# Mutating a minibinder against acyl carrier protein

A serine between an aspartate and a leucine, at the start of a helix, was the landmark of this site on a Bacillota acyl carrier protein. In this family, that serine carries the phosphopantetheine arm that holds growing acyl chains.

Target sequence: MVFEKVAKILAEHKEIEVSEIHPESTLEELGLDSLDTVDLIMQFEDEFNVSLEMDEKIKTVGDIVKLIEDNME

Starting minibinder, 87 residues: SPLLFDNYEVRVLRQTDDGDPAYFVRILPREPDGTIEFASRQNIIVRERDGRLEIIAARSAVRDPVLGPRLEREARELALRVVRALQ

Predicted complex (target, then binder):
Amino acid sequence: MVFEKVAKILAEHKEIEVSEIHPESTLEELGLDSLDTVDLIMQFEDEFNVSLEMDEKIKTVGDIVKLIEDNME
Amino acid sequence: SPLLFDNYEVRVLRQTDDGDPAYFVRILPREPDGTIEFASRQNIIVRERDGRLEIIAARSAVRDPVLGPRLEREARELALRVVRALQ
């Protein structure tokens, strides 16, 4: 649910297959740069209607999913 | 000139960009009732390279064609001031 939507957004953004994205995939491995980070954070916030507080501990797609889930309620 | 952002919260996340120090700066304006004015949020990346600070990425949620550019310029200036203060 949240993971599937996040993976779909990431896959579309980086032009890769959704099936290549896993909870343990790191943002570094997916090749996300600073501009990607700025765009994607806003897209996730808009998609899930949440405000996201990123920190240096956020390294994987699973970390993003948990951050979103923690802020949805 | 004074900032158009009268009430706001600034959050900074330290990053690295191509081996250089970088800062993910979020400006989160607040309504008078204290809630986040989400439609006016600004995301800015500031990179330190060769002793200089430069903005390498910026996105504004503001879409107003007159006010938007003014807010974005002020957000960029605020981000630079915040990062300078951290150094």

All structures and outcomes here were computational, predicted rather than measured. Each trial mutated the best binder so far, called the template, and was compared with it.

## Trial 1: arginine 26 to histidine, alanine 57 to glycine

The pair was disfavored by the calculation. On the binder's second strand, Arg26 had formed a salt bridge with target Glu45 and a hydrogen bond to the Leu52 backbone, while Ala57, on the fourth, had rested against target Leu35. The variant could not be placed reliably. Shorter, mostly neutral histidine may have been unable to replace arginine, though neither mutation was tested alone.

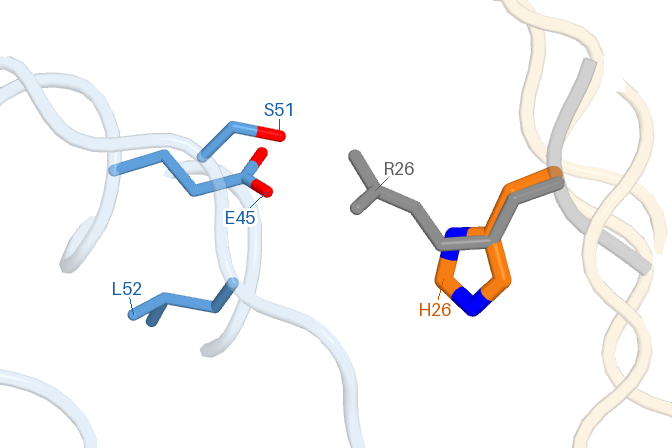
Arginine 26 to histidine, overlaid on the template's pose, with the old side chain gray, the new one orange and target Glu45, Ser51 and Leu52 blue. Here and below, any dashes link polar atoms that lie close in one sampled model; the text follows the consensus of the predictions, so the two can differ.

## Trial 2: phenylalanine 24 to isoleucine

The predicted effect was strongly positive, and this variant became the template. Phe24, on the second strand, had leaned on target Ile41, whereas isoleucine settled against Ser34, Thr37 and Val38. Binder Gln15 gained a hydrogen bond to target Thr37, and binder Asp17 one to the Ser34 backbone, although some packing elsewhere was lost. The smaller, branched side chain probably let the sheet sit closer to the start of the target helix.

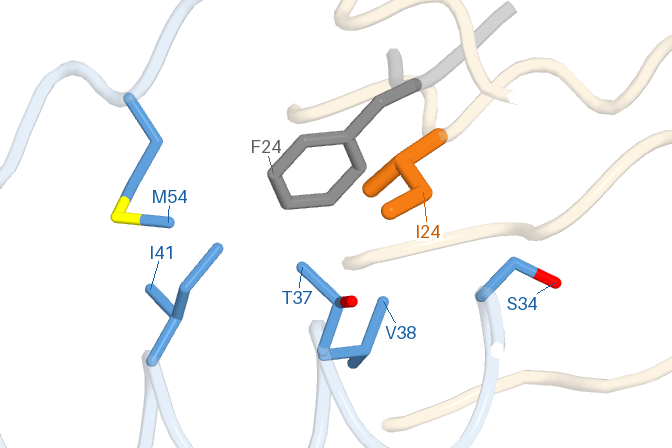
Phenylalanine 24 to isoleucine, with target Ser34, Thr37, Val38 and Ile41.

## Trial 3: phenylalanine 5 to glycine, alanine 22 to asparagine

This variant was superior by the score, and both mutations were carried forward. Ala22, on the second strand, had only grazed target Ser34; asparagine packed against it and added a hydrogen bond. Loop position 5 made no lasting target contact in either form. New hydrogen bonds also ran from binder Arg11 to target Ser51 and the Leu52 backbone, and from binder Gln15 to the target's Asp33 backbone. Asparagine seemed the likelier contributor, but was not isolated.

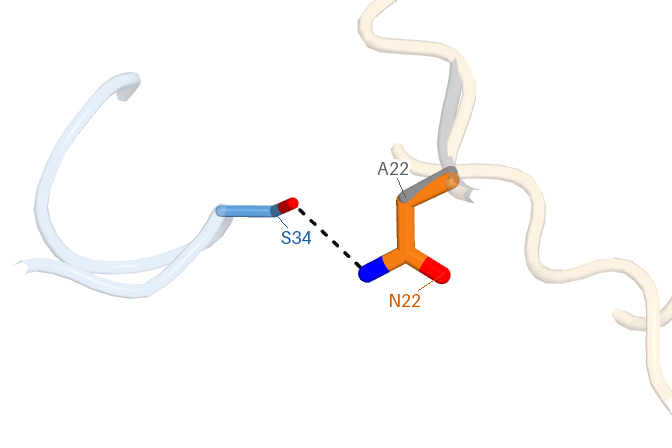
Alanine 22 to asparagine, beside target Ser34.

## Trial 4: glutamine 15 to glutamate, isoleucine 24 to arginine

These mutations were predicted to diminish binding sharply. Gln15, on the first strand, had hydrogen-bonded to target Thr37 and the backbone of Leu32 and Asp33, but glutamate merely brushed Ser34. Arginine gave up isoleucine's packing and scarcely reached target Thr37. Glutamate lacks the amide's hydrogen-bond donor and brings negative charge to an acidic target, while arginine put a charge where a nonpolar side chain had fitted, so both were plausibly misplaced.

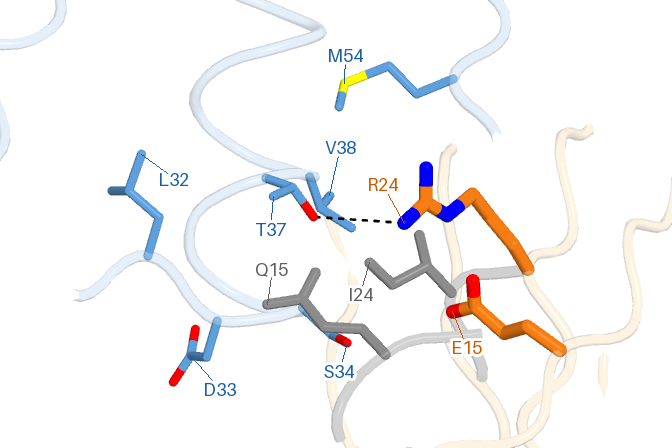
Glutamine 15 to glutamate and isoleucine 24 to arginine, with target Leu32, Asp33, Ser34, Thr37 and Val38.

## Trial 5: asparagine 22 to threonine, alanine 57 to valine

The calculation strongly disfavored this combination. Threonine kept a hydrogen bond to target Ser34 but lost asparagine's packing, while valine met target Leu35 more fully than alanine had. Elsewhere, hydrogen bonds to target Glu56 and the backbones of Leu32 and Leu52 disappeared. The local changes did not explain so large a decline, though the binder may have shifted.

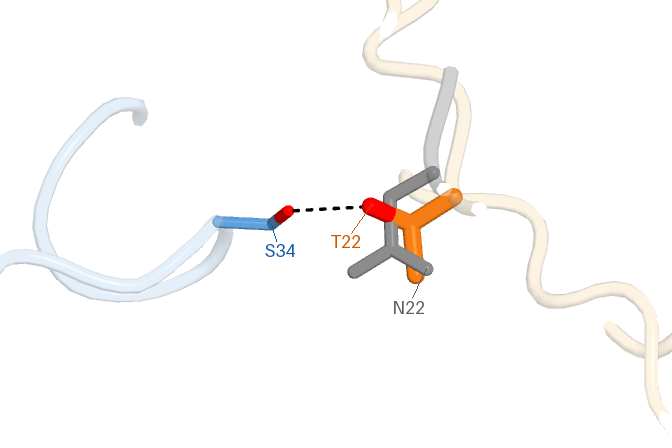
Asparagine 22 to threonine, beside target Ser34.

## Trial 6: glutamine 15 to leucine, isoleucine 24 to serine

The result was far inferior by the score. Leucine lay against target Ser34 but could form none of glutamine's side-chain hydrogen bonds. Serine made only glancing contact with target Val38, where isoleucine had covered a turn of helix. The polar and nonpolar roles had been exchanged, apparently suiting neither position.

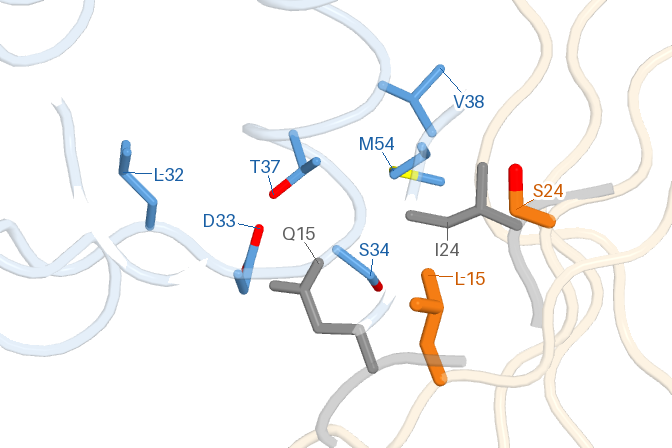
Glutamine 15 to leucine and isoleucine 24 to serine, with target Asp33, Ser34, Thr37 and Val38.

## Trial 7: arginine 41 to lysine, arginine 59 to tyrosine

Together these had a large negative predicted effect. Arg41, in a binder loop, had formed salt bridges with target Glu45 and Asp46; lysine retained only Glu45. On the fourth strand, tyrosine packed against target Val38 and Met42 but surrendered arginine's contact with Leu35 and salt bridge with Asp39. Reduced charge pairing along this acidic helix was a likely cause.

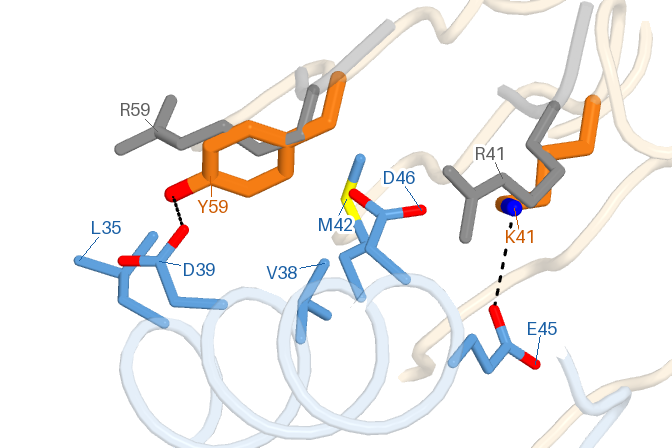
Arginine 41 to lysine and arginine 59 to tyrosine, with target Val38, Asp39, Met42, Glu45 and Asp46.

## Trial 8: glutamine 15 to phenylalanine

This single mutation was predicted to diminish binding greatly. The ring lay across target Asp33, Ser34 and Thr37, but glutamine's hydrogen bonds were gone. Along the same strand, binder Arg11 lost its bonds to target Ser51 and Leu52, and binder Leu13 left target Met54. With position 15 isolated, the result suggested that packing could not replace the amide, which may have steadied the whole strand.

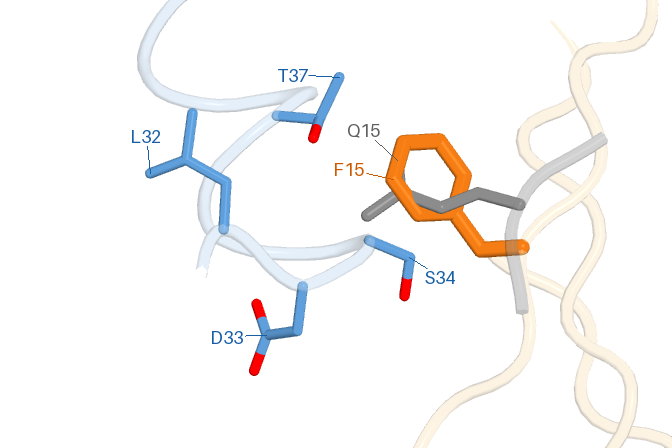
Glutamine 15 to phenylalanine, with target Leu32, Asp33, Ser34 and Thr37.

## Trial 9: glutamine 15 to arginine, aspartate 17 to tyrosine

By the score, this variant was inferior. Arginine abandoned glutamine's partners and bonded to the target backbone at Asp55 and Ile58. Tyrosine, also on the first strand, kept the packing against target Asp33 and Ser34 but lost aspartate's hydrogen bonds to the serine's side chain and backbone. Bonds made elsewhere apparently did not compensate for those at the helix start.

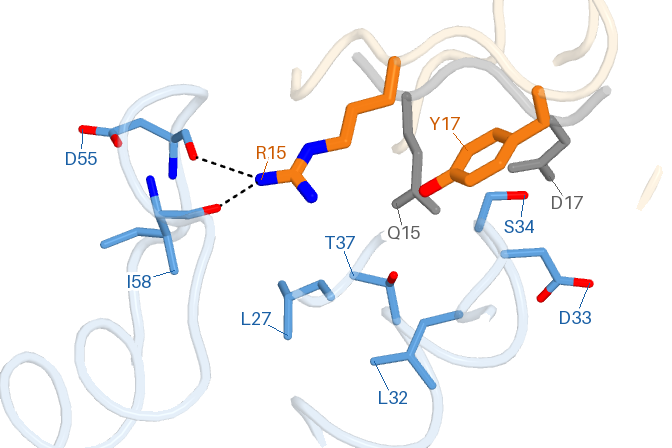
Glutamine 15 to arginine and aspartate 17 to tyrosine, with target Asp33, Ser34, Asp55 and Ile58.

## Trial 10: arginine 11 to phenylalanine, glutamine 15 to alanine

The predicted effect was negative. Phenylalanine still rested on target Glu53 but could not reproduce arginine's hydrogen bonds to Ser51 and Leu52. Alanine hardly reached target Ser34. Binder Arg26 gained a salt bridge with target Glu53, seemingly too little to offset the polar contacts lost along the first strand.

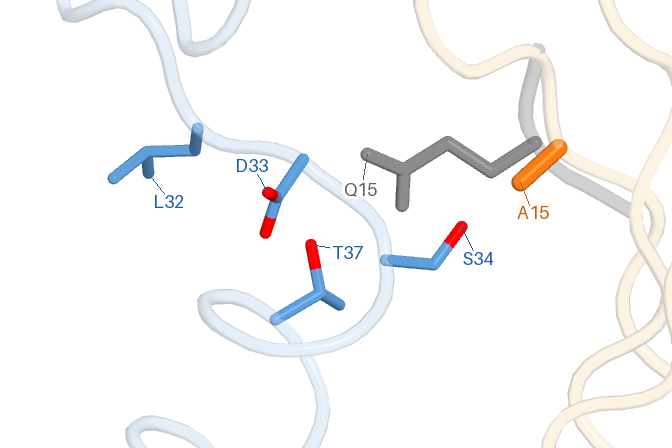
Glutamine 15 to alanine, with target Leu32, Asp33, Ser34 and Thr37.

## Trial 11: glutamine 15 to asparagine, isoleucine 45 to glutamine

The pair was heavily disfavored by the calculation, and no dependable binding arrangement emerged. Ile45, on the binder's third strand, had packed against target Ser34, Leu35 and Val38. Glutamine there put a polar group over a largely nonpolar patch, while asparagine at 15 kept the amide but shortened its reach. Either could have been responsible.

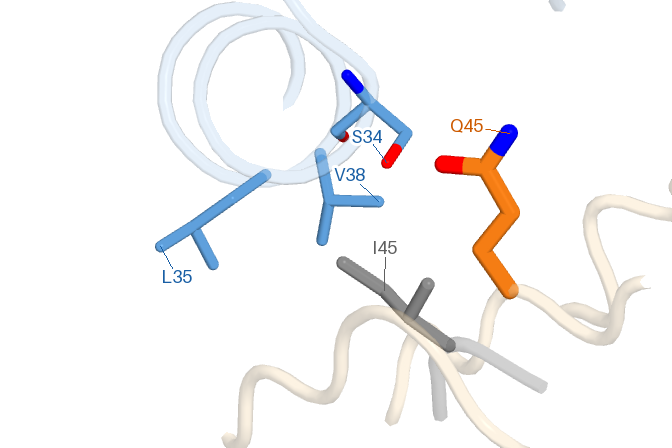
Isoleucine 45 to glutamine, with target Ser34, Leu35 and Val38.

## Trial 12: leucine 13 to serine, glutamine 15 to arginine

These changes were predicted to diminish binding. Leu13, on the first strand, had lain along target Met54, Asp55 and Glu56; serine traded that packing for a hydrogen bond to the Met54 backbone. Arginine this time rested against target Ser34 and Thr37 without glutamine's hydrogen bonds. The new contacts probably recovered only part of what was lost.

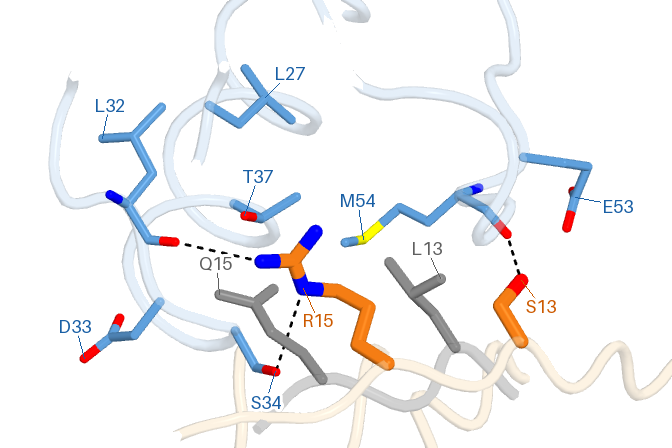
Leucine 13 to serine and glutamine 15 to arginine, with target Ser34, Thr37, Glu53 and Met54.

## Trial 13: leucine 13 to tryptophan, asparagine 22 to tyrosine

The calculation disfavored the two aromatics. Tryptophan retained target Met54 and Asp55 and reached Thr37 in place of Glu56. Tyrosine touched target Ser34 without hydrogen-bonding to it. Binder Arg11 exchanged its bonds to target Ser51 and Leu52 for a salt bridge with Glu53, as in several earlier disfavored variants, suggesting that the added bulk displaced the strand.

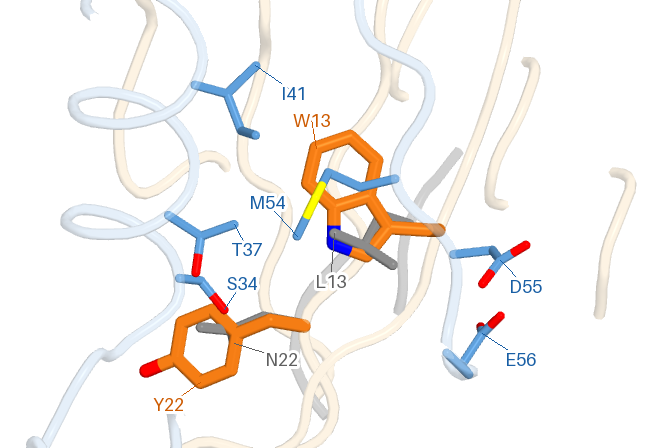
Leucine 13 to tryptophan and asparagine 22 to tyrosine, with target Ser34, Thr37, Met54, Asp55 and Glu56.

## Trial 14: isoleucine 24 to tyrosine, leucine 67 to arginine

A strongly negative effect was predicted, and the binder's placement was uncertain. Leu67, in the binder's helix, had made no persistent target contact. Tyrosine returned a large ring to the position facing target Ser34, Thr37 and Val38, where phenylalanine had been inferior to isoleucine. Crowding was plausible, although arginine might also have disturbed the binder's fold.

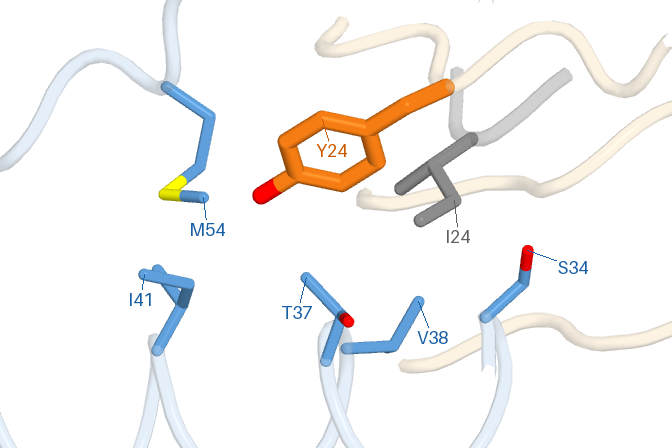
Isoleucine 24 to tyrosine, with target Ser34, Thr37, Val38 and Ile41.

## Trial 15: threonine 35 to serine, isoleucine 55 to proline

This pair was predicted to boost binding, and both mutations entered the template. Neither binder position, 35 in a loop or 55 on the fourth strand, consistently touched the target before or after. Binder Phe38 gained packing against target Asn49, while binder Asn22 lost its packing against target Ser34 but kept the hydrogen bond. The contacts left the gain unexplained; an indirect effect on binder shape was possible.

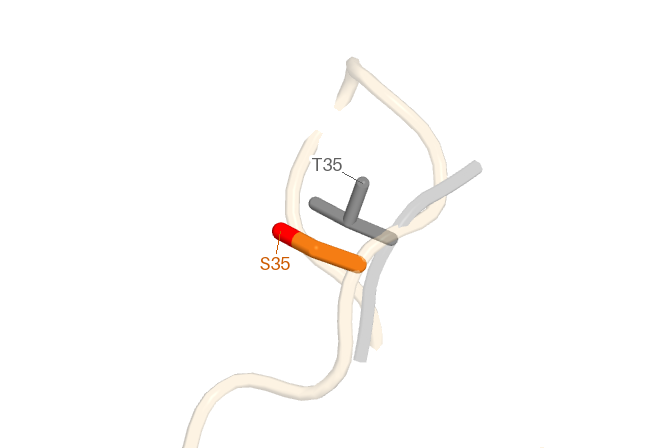
Threonine 35 to serine, with no target residue near enough to be drawn.

## Trial 16: isoleucine 24 to valine, arginine 26 to leucine

Against the new template, this variant was far inferior by the score and yielded no trustworthy model of the complex. Valine offered one carbon fewer to target Ser34, Thr37 and Val38, and leucine could not maintain arginine's salt bridge with target Glu45. Removing the charge was the larger chemical change, but the effects could not be separated.

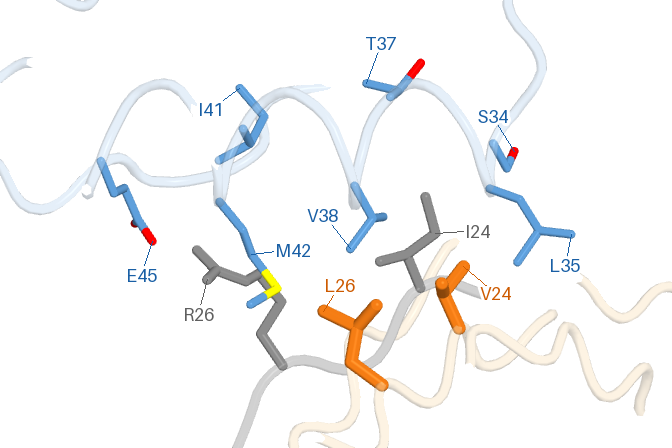
Isoleucine 24 to valine and arginine 26 to leucine, with target Ser34, Thr37, Val38 and Glu45.

## Trial 17: aspartate 17 to valine, asparagine 43 to arginine

The calculation strongly disfavored these mutations and left the binding geometry unresolved. Binder Asp17 had sat near the like charge of target Asp33, but it had also hydrogen-bonded to Ser34, which valine's side chain could not do. Asn43, on the third strand, had rested against target Val38, where arginine may have been too bulky.

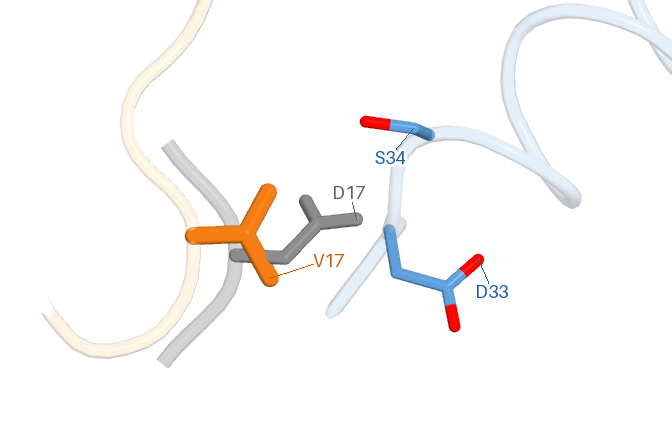
Aspartate 17 to valine, overlaid on the template's pose, with target Asp33 and Ser34.

## The final design

The best design came from trial 15 and was far superior to the start by the score. It carried phenylalanine 5 to glycine, alanine 22 to asparagine, phenylalanine 24 to isoleucine, threonine 35 to serine and isoleucine 55 to proline.

Final sequence: SPLLGDNYEVRVLRQTDDGDPNYIVRILPREPDGSIEFASRQNIIVRERDGRLEPIAARSAVRDPVLGPRLEREARELALRVVRALQ

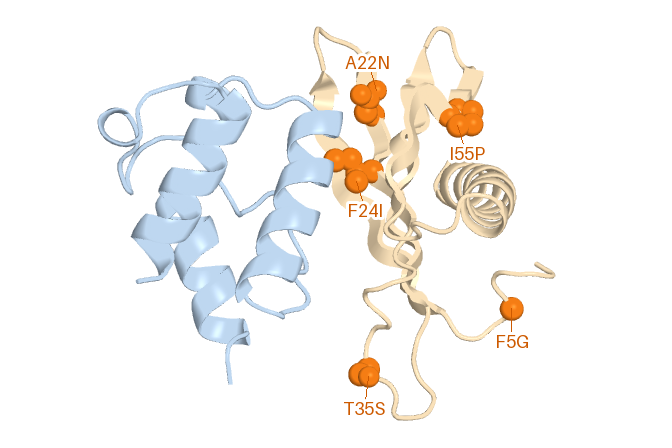
The final complex, with the target pale blue, the binder pale orange and side chains differing from the start as orange spheres.

## What the predictions favored

Around target Ser34, the predictions favored hydrogen-bonding side chains: binder Gln15 reaching target Thr37 and the Leu32 and Asp33 backbone, and binder Asp17 and Asn22 engaging the serine itself. Beside these, they favored medium-sized aliphatic packing, with binder Ile24 and Ile45 against target Val38. Positions 15 and 24 had the firmest evidence, since each was mutated alone.

Arginines suited the acidic helix in the models, with binder Arg26 and Arg41 pairing with target Glu45, Arg41 also with Asp46, and binder Arg59 with target Asp39. Along the target loop from Asn49 to Asp55, binder Arg11 supplied hydrogen bonds, and binder Leu13 and Phe38 supplied packing.

The predictions argued against replacing binder Gln15 or placing an aromatic ring at 24. Less directly, through paired mutations, they also disfavored polar residues at 24 or 45, removal of the interface arginines, and trading hydrogen bonds to target Ser34 for bulk.